The target is the bacterial mRNA interferase RelE/StbE.

Target sequence: MEVVFTKTFLKDLAKVFPVKRRKEIEHFIFEELQLVSSLEEIDFAEKMKGHKNFYKIRFGDYRMGIYRLENRIELKRVLHRKEIYKYFP

Starting minibinder sequence: QKPNLVSVIADLLGVSEDEFIKIAKKYGVDPEALKNSKFFKIFDDGSVVNSNKNIELLLRITFSNDDEASFAKNLKKFSKNVIKLDNQ

Modelled complex:
Amino acid sequence: MEVVFTKTFLKDLAKVFPVKRRKEIEHFIFEELQLVSSLEEIDFAEKMKGHKNFYKIRFGDYRMGIYRLENRIELKRVLHRKEIYKYFP
Amino acid sequence: QKPNLVSVIADLLGVSEDEFIKIAKKYGVDPEALKNSKFFKIFDDGSVVNSNKNIELLLRITFSNDDEASFAKNLKKFSKNVIKLDNQ
């Protein structure tokens, strides 16, 4: 499965606080995400109602916004829960 | 203008491409090797595909921005990997 990092996502990730939270998200991206064949295998990935192929994943007070195609996952945003729905989807 | 690794790294660091080129040369990193790399697939909007796990090194450069020693180490390591993989 191909994982695409948007430039905006990389900037979002660099600002995640505290550092422990950022490392948890990195562990998911680089260790866990590569082992799954679909986002449906991830217990805490939620489909976004009314938005086909868009998912969100909770990391404490942060939300990661994902767009999924058949063979590609695009990591679009990772923002505080109070901010993400202003920009994602 | 088509994005390349120099433009992506410069944007992530919040500096101009010319500033990043000066920084790369300061630490002995060839900016042309980064500019001409075909190893990373980069979309027109600057999005990067992680097809080989080297994207994690790109993120380490960004995260070490406040520590010059870590930044130089990570940038040198990233450049060596880019050169090695482009030669395969």

All structures and binding outcomes here are computed predictions, not measurements.

## Round 1: V48N

Problem: What does V48N, in the binder's second strand, do to the starting design?

Solution: V48N is predicted to weaken binding. V48 shares a backbone hydrogen bond with target F5, while the variant cannot be placed reliably on the target. Asparagine may support this strand pairing less well than valine. The starting design remains the current lead.

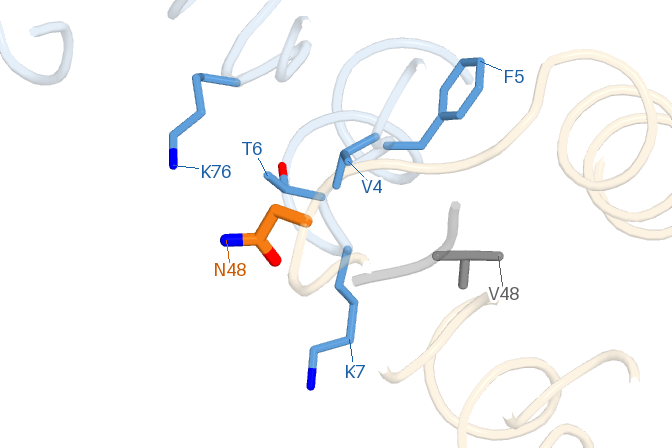
V48N laid onto the earlier design's pose, with the old side chain gray, the new one orange, and target residues including V4, F5 and T6 blue. Throughout, dashed lines are the polar contacts of just the one model drawn; the description keeps to bonds found in a majority of the models.

## Round 2: F43W/R60N

Problem: How does F43W/R60N, in strand 1 and helix 4, compare with the current lead?

Solution: It is a poorer predicted binder and is dropped. F43 rests against target V4, and R60 forms a salt bridge with target E26. The variant's position is uncertain, and neither change can be blamed alone.

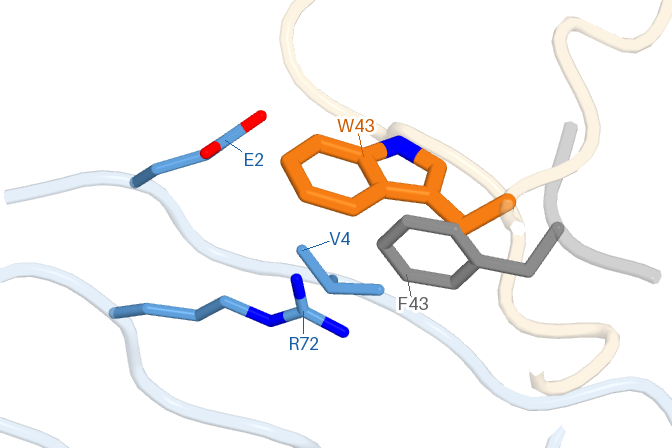
F43W beside target E2, V4 and R72.

## Round 3: G46D/F63R

Problem: What follows from G46D/F63R, in strand 2 and helix 4?

Solution: Predicted binding is about the same, so the current lead stays. Where G46 only grazes target K7, D46 makes a backbone hydrogen bond to it and touches target T6. R63 gives up the phenylalanine's contacts with target L13 and A14 and pairs with E26, but lies near the like-charged R22. Gains and losses may cancel.

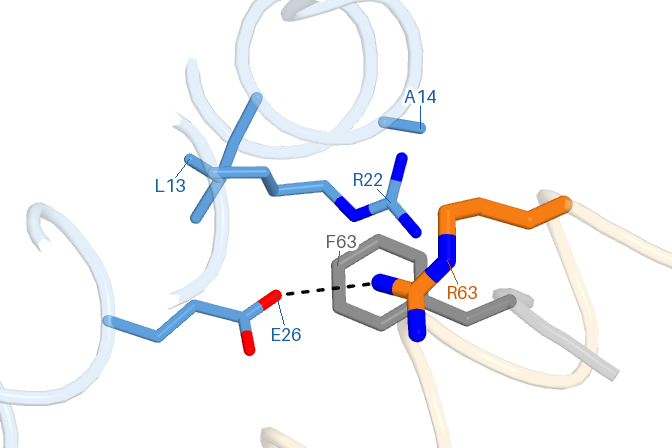
F63R with target L13, A14, R22 and E26.

## Round 4: L12F/K53D

Problem: How does L12F/K53D, in helices 1 and 4, fare?

Solution: It comes out behind in the prediction and is set aside. L12 sits against target L10, K53 has no lasting target contact, and the variant lacks a dependable pose. Crowding by the larger F12 is plausible but not isolated here.

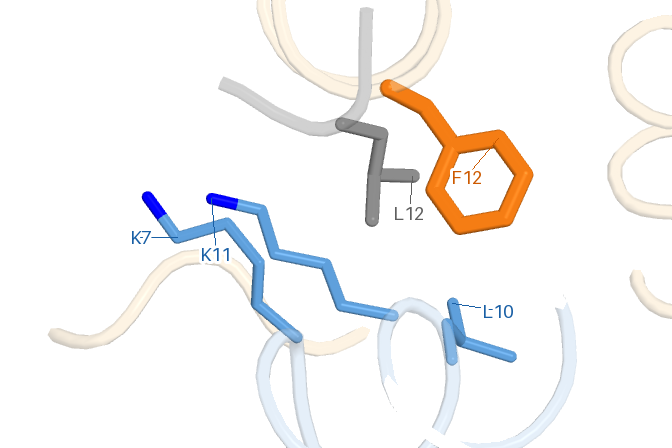
L12F near target K7, L10 and K11.

## Round 5: K41T/L59K

Problem: What is the effect of K41T/L59K, in strand 1 and helix 4?

Solution: The pair is predicted to impair binding and is not kept. K41 only brushes target E2, whereas L59 nestles among target L10, L13 and F30. The variant's contacts are uncertain, but burying a charge in that hydrophobic patch could be costly.

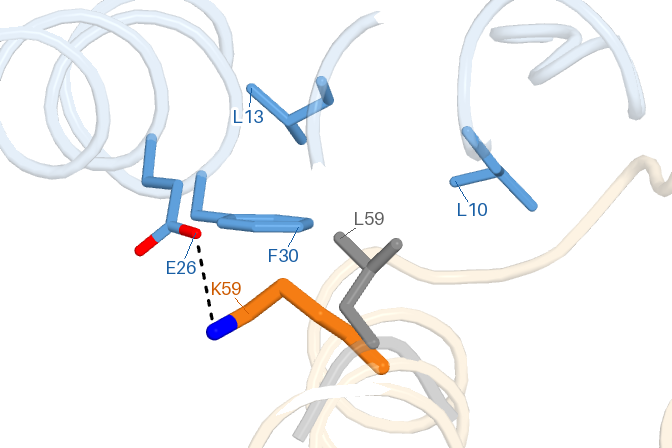
L59K with target L10, L13, E26 and F30.

## Round 6: D45E

Problem: What happens when D45E lengthens an acidic side chain in a binder loop?

Solution: Predicted binding weakens, so D45 stays. It has only a glancing contact with target K7, and the variant has no reliable placement. The contacts do not explain this result.

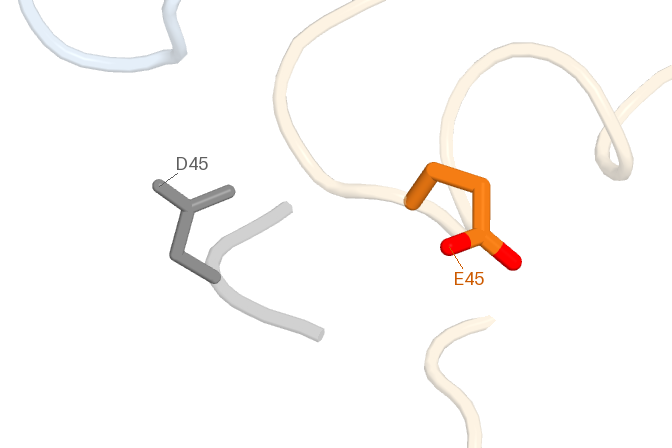
D45E laid onto the earlier design's pose, with no target residue close enough to draw.

## Round 7: L59Y

Problem: How does L59Y, in helix 4, compare with the current lead?

Solution: L59Y is a far better predicted binder and becomes the current lead. Tyrosine keeps leucine's contacts with target L10, L13 and F30, extends to A14 and E26, and hydrogen-bonds to E26. The broad aromatic ring probably covers this largely hydrophobic surface more fully.

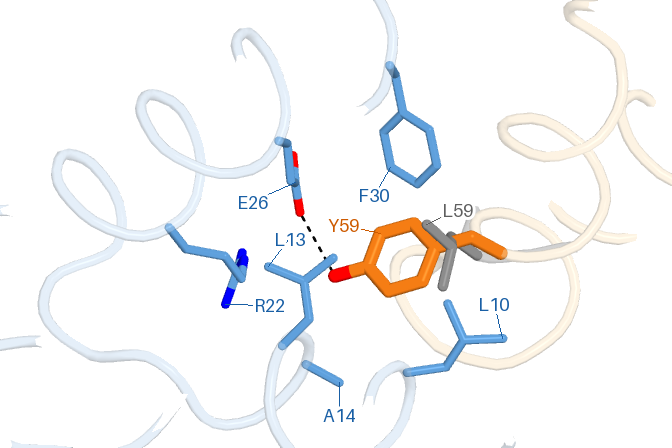
L59Y among target L10, L13, A14, E26 and F30.

## Round 8: N50S

Problem: What does N50S do in the loop after strand 2?

Solution: It is predicted to improve binding and is carried forward. N50 has a backbone hydrogen bond with target V3, touches F5 and hydrogen-bonds to Q34, while S50 holds no persistent contact. However, binder S47 now meets target T6, and binder V49 meets target V4. The smaller residue may let the strand settle closer.

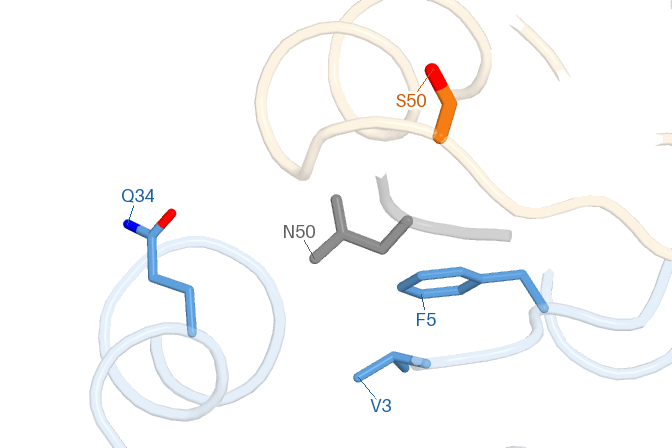
N50S beside target V3, F5 and Q34.

## Round 9: S47L

Problem: How does S47L, in strand 2, fare?

Solution: It comes out far behind in the prediction, and S47 stays. Leucine retains target T6 and reaches V4, but binder F43 loses V4, binder K41 loses its salt bridge to target E2, and binder L12 leaves target L10. The added bulk seems to disturb the surrounding fit.

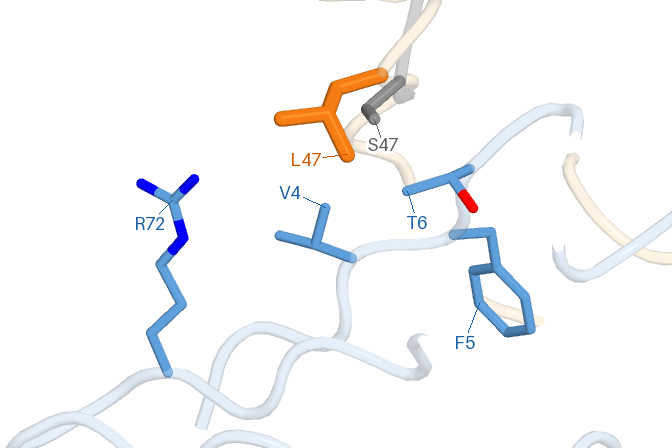
S47L with target V4, F5, T6 and R72.

## Round 10: N87K

Problem: What is the effect of N87K, in helix 5?

Solution: The prediction is essentially unchanged, and N87 stays. Neither residue steadily engages the target, which likely explains the indifference.

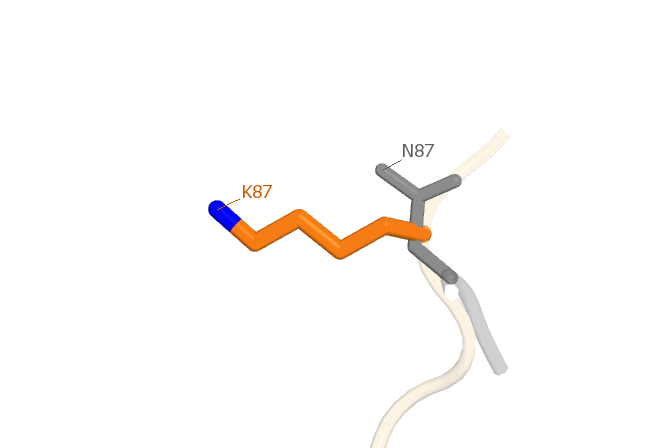
N87K, with no target residue near enough to show.

## Round 11: E56S

Problem: What follows from E56S, in helix 4?

Solution: It comes out level in the prediction and is not adopted. Both residues lean on target F30. Serine removes a negative charge near target E31, so that repulsion appears to cost little.

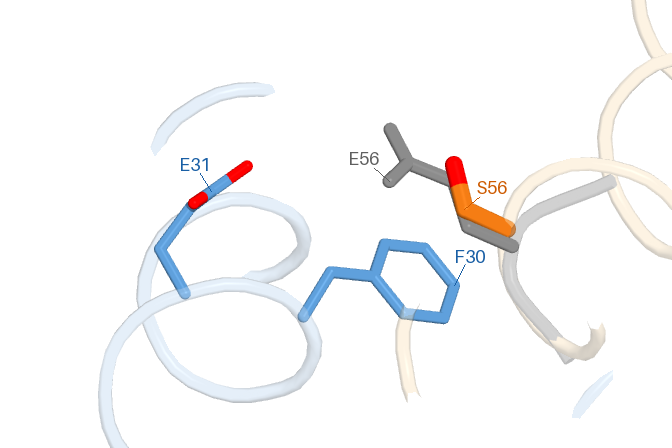
E56S beside target F30 and E31.

## Round 12: N52M/F63E

Problem: How does N52M/F63E, with both changes in helix 4, compare?

Solution: The pair is predicted to strengthen binding and joins the current lead. M52 trades asparagine's hydrogen bond to target Q34 for contact with F5 and F30, rings well suited to a flexible nonpolar side chain. Position 63 leaves target L10, K11 and A14 and forms salt bridges with R22 and K23, though near the acidic E26. Either change, or both, could be responsible.

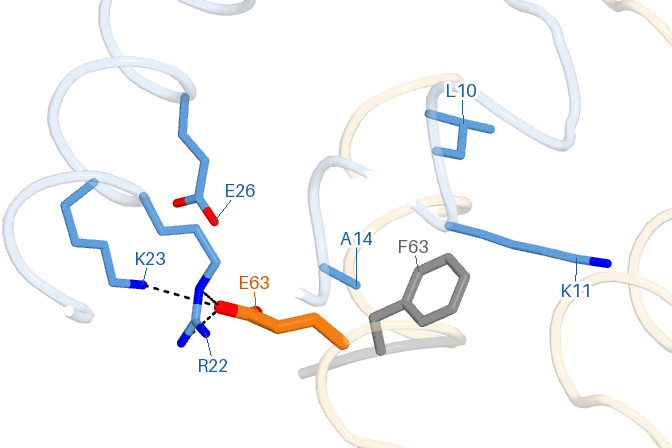
F63E with target L10, K11, A14, R22, K23 and E26.

## Round 13: V8W/G46D

Problem: What does V8W/G46D do in helix 1 and strand 2?

Solution: It is a much poorer predicted binder and is discarded. V8 touches target K7, and W8 adds L10, while D46 merely skims target residues 5 to 8. Binder D11 loses a backbone hydrogen bond to target K11, and binder K41 its salt bridge to target E2. Tryptophan's bulk may shift the binder, but neither change is tested alone.

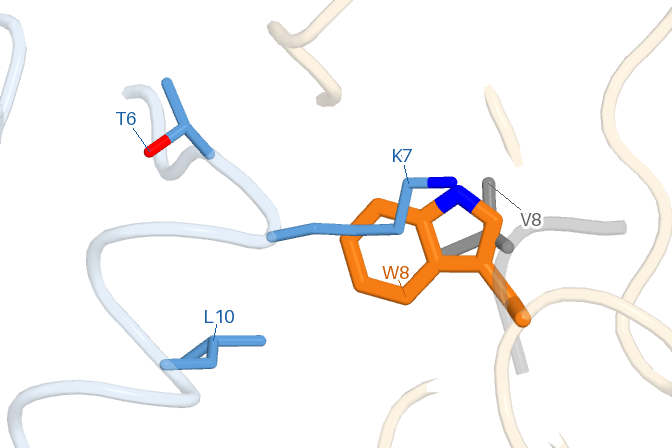
V8W near target T6, K7 and L10.

## Round 14: Y59F

Problem: What happens when Y59F removes a hydroxyl from helix 4?

Solution: Predicted binding holds about steady, and Y59 stays. Phenylalanine loses the hydrogen bond to target E26 but still touches L10, L13, A14, E26 and F30. This suggests that the ring matters more than the hydroxyl.

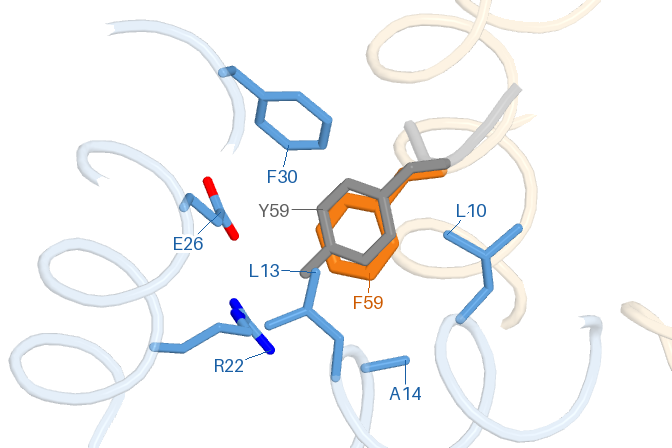
Y59F among target L10, L13, A14, E26 and F30.

## Round 15: E63Q

Problem: How does E63Q, in helix 4, fare?

Solution: It roughly ties in the prediction, so E63 stays. Glutamine gives up the salt bridges to target R22 and K23 but replaces repulsion from E26 with a hydrogen bond. These effects may offset each other.

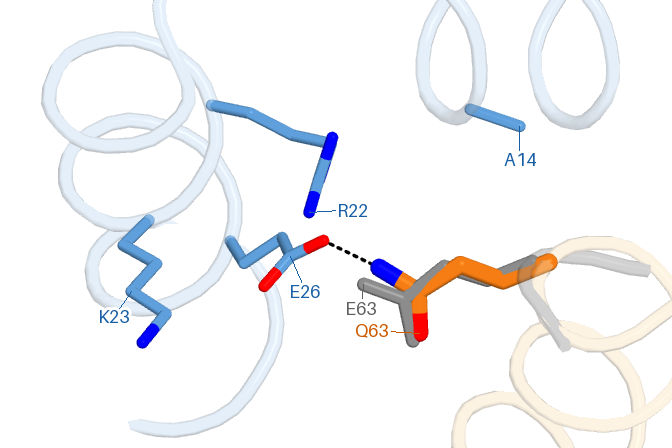
E63Q beside target R22, K23 and E26.

## Round 16: F39V/V49S

Problem: What is the effect of F39V/V49S, in a loop and strand 2?

Solution: It comes out ahead in the prediction, and both changes are kept. Position 39 has no stable target contact before or after. S49 preserves valine's contacts with target E2 and V4 and adds hydrogen bonds to E2 and the V3 backbone. These offer a plausible explanation, although F39V may contribute indirectly.

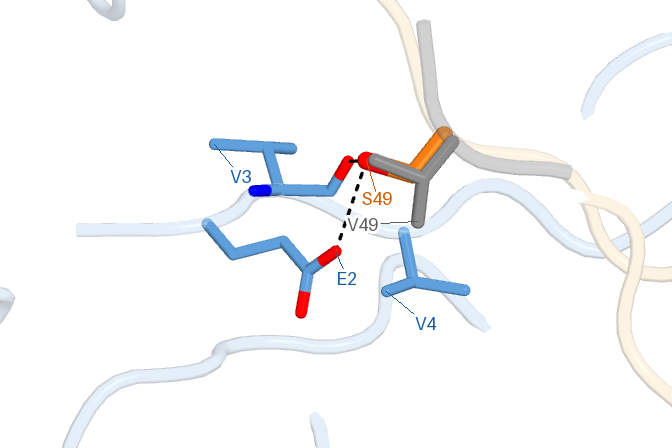
V49S with target E2, V3 and V4.

## Round 17: V48I/Y59R

Problem: What follows from V48I/Y59R, in strand 2 and helix 4?

Solution: The pair is predicted to impair binding and is dropped. I48 keeps the backbone bond to target F5 and adds contact with L10. R59 forms a salt bridge with target E26, but loses L10 and L13 and approaches the positive R22. Reduced hydrophobic coverage is a likely cause, though the changes are not separated.

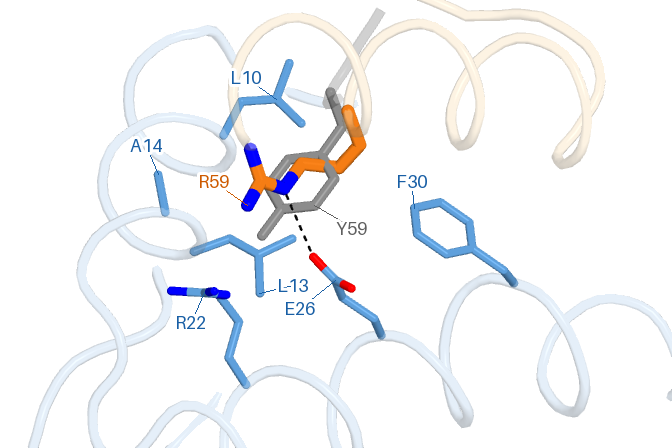
Y59R with target L10, L13, R22, E26 and F30.

## Round 18: V29I/V48L

Problem: How does V29I/V48L, in a loop and strand 2, compare?

Solution: Predicted binding is much the same, and the current lead stands. Neither residue at binder position 29 holds a target contact. L48 retains the backbone bond to target F5, while binder S49 loses its bond to the target V3 backbone without evident net cost.

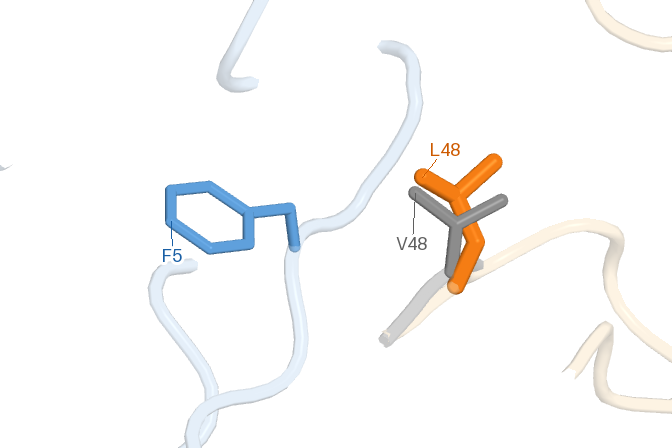
V48L beside target F5.

## Round 19: Y59F

Problem: What does Y59F do in helix 4 now that F39V/V49S is present?

Solution: It again comes out level in the prediction, and Y59 stays. The ring covers the same target residues without the hydrogen bond to E26, which again appears dispensable.

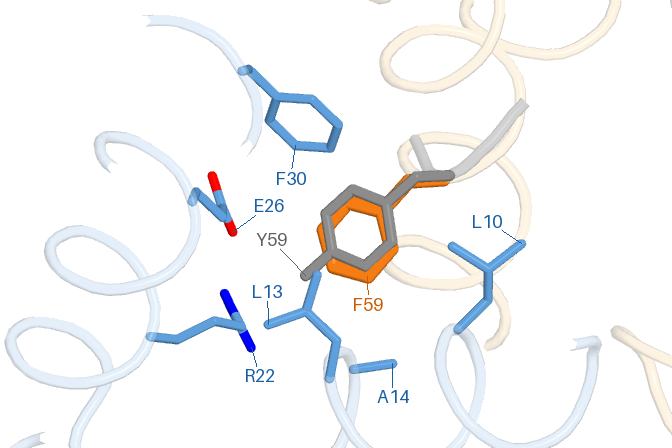
Y59F with target L10, L13, A14, E26 and F30.

## The best design and what the target wants

The top-ranked design carries F39V/V49S/N50S/N52M/L59Y/F63E and is a far better predicted binder than the starting design.

Final sequence: QKPNLVSVIADLLGVSEDEFIKIAKKYGVDPEALKNSKVFKIFDDGSVSSSMKNIELLYRITESNDDEASFAKNLKKFSKNVIKLDNQ

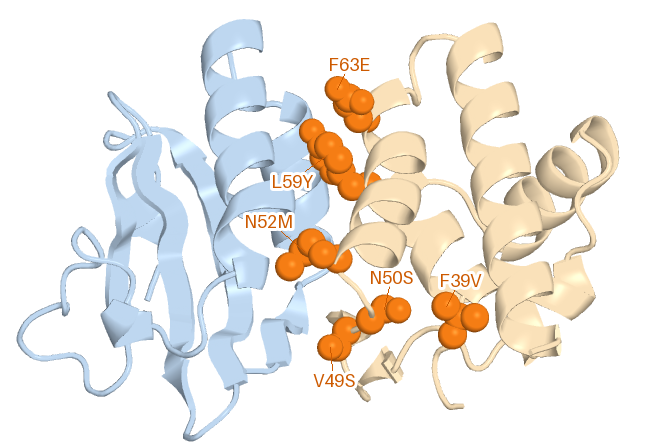
The whole final complex, with the target pale blue, the binder pale orange, and side chains that differ from the start as orange spheres.

The predictions most clearly favor an aromatic ring, tyrosine or phenylalanine, at binder position 59, covering target L10, L13, A14 and F30. Nonpolar binder residues M52 and I55 extend that surface over target F5 and F30. Nearby, binder R60 pairs with target E26, while position 63 accepts glutamate or glutamine and position 56 glutamate or serine.

Along the target's first strand, the favored binder has an aliphatic residue at 48, whose backbone pairs with target F5, and small polar residues at 47, 49 and 50. The support for S49, like that for M52, comes from paired changes. Binder K41 and F43 meet target E2 and V4, while binder D11 and L12 engage target K7, L10 and K11.

The predictions disfavor leucine at binder position 47, asparagine at 48 and glutamate at 45. Paired changes also argue, less conclusively, for avoiding a positive charge at 59 and larger aromatic side chains at 8, 12 and 43.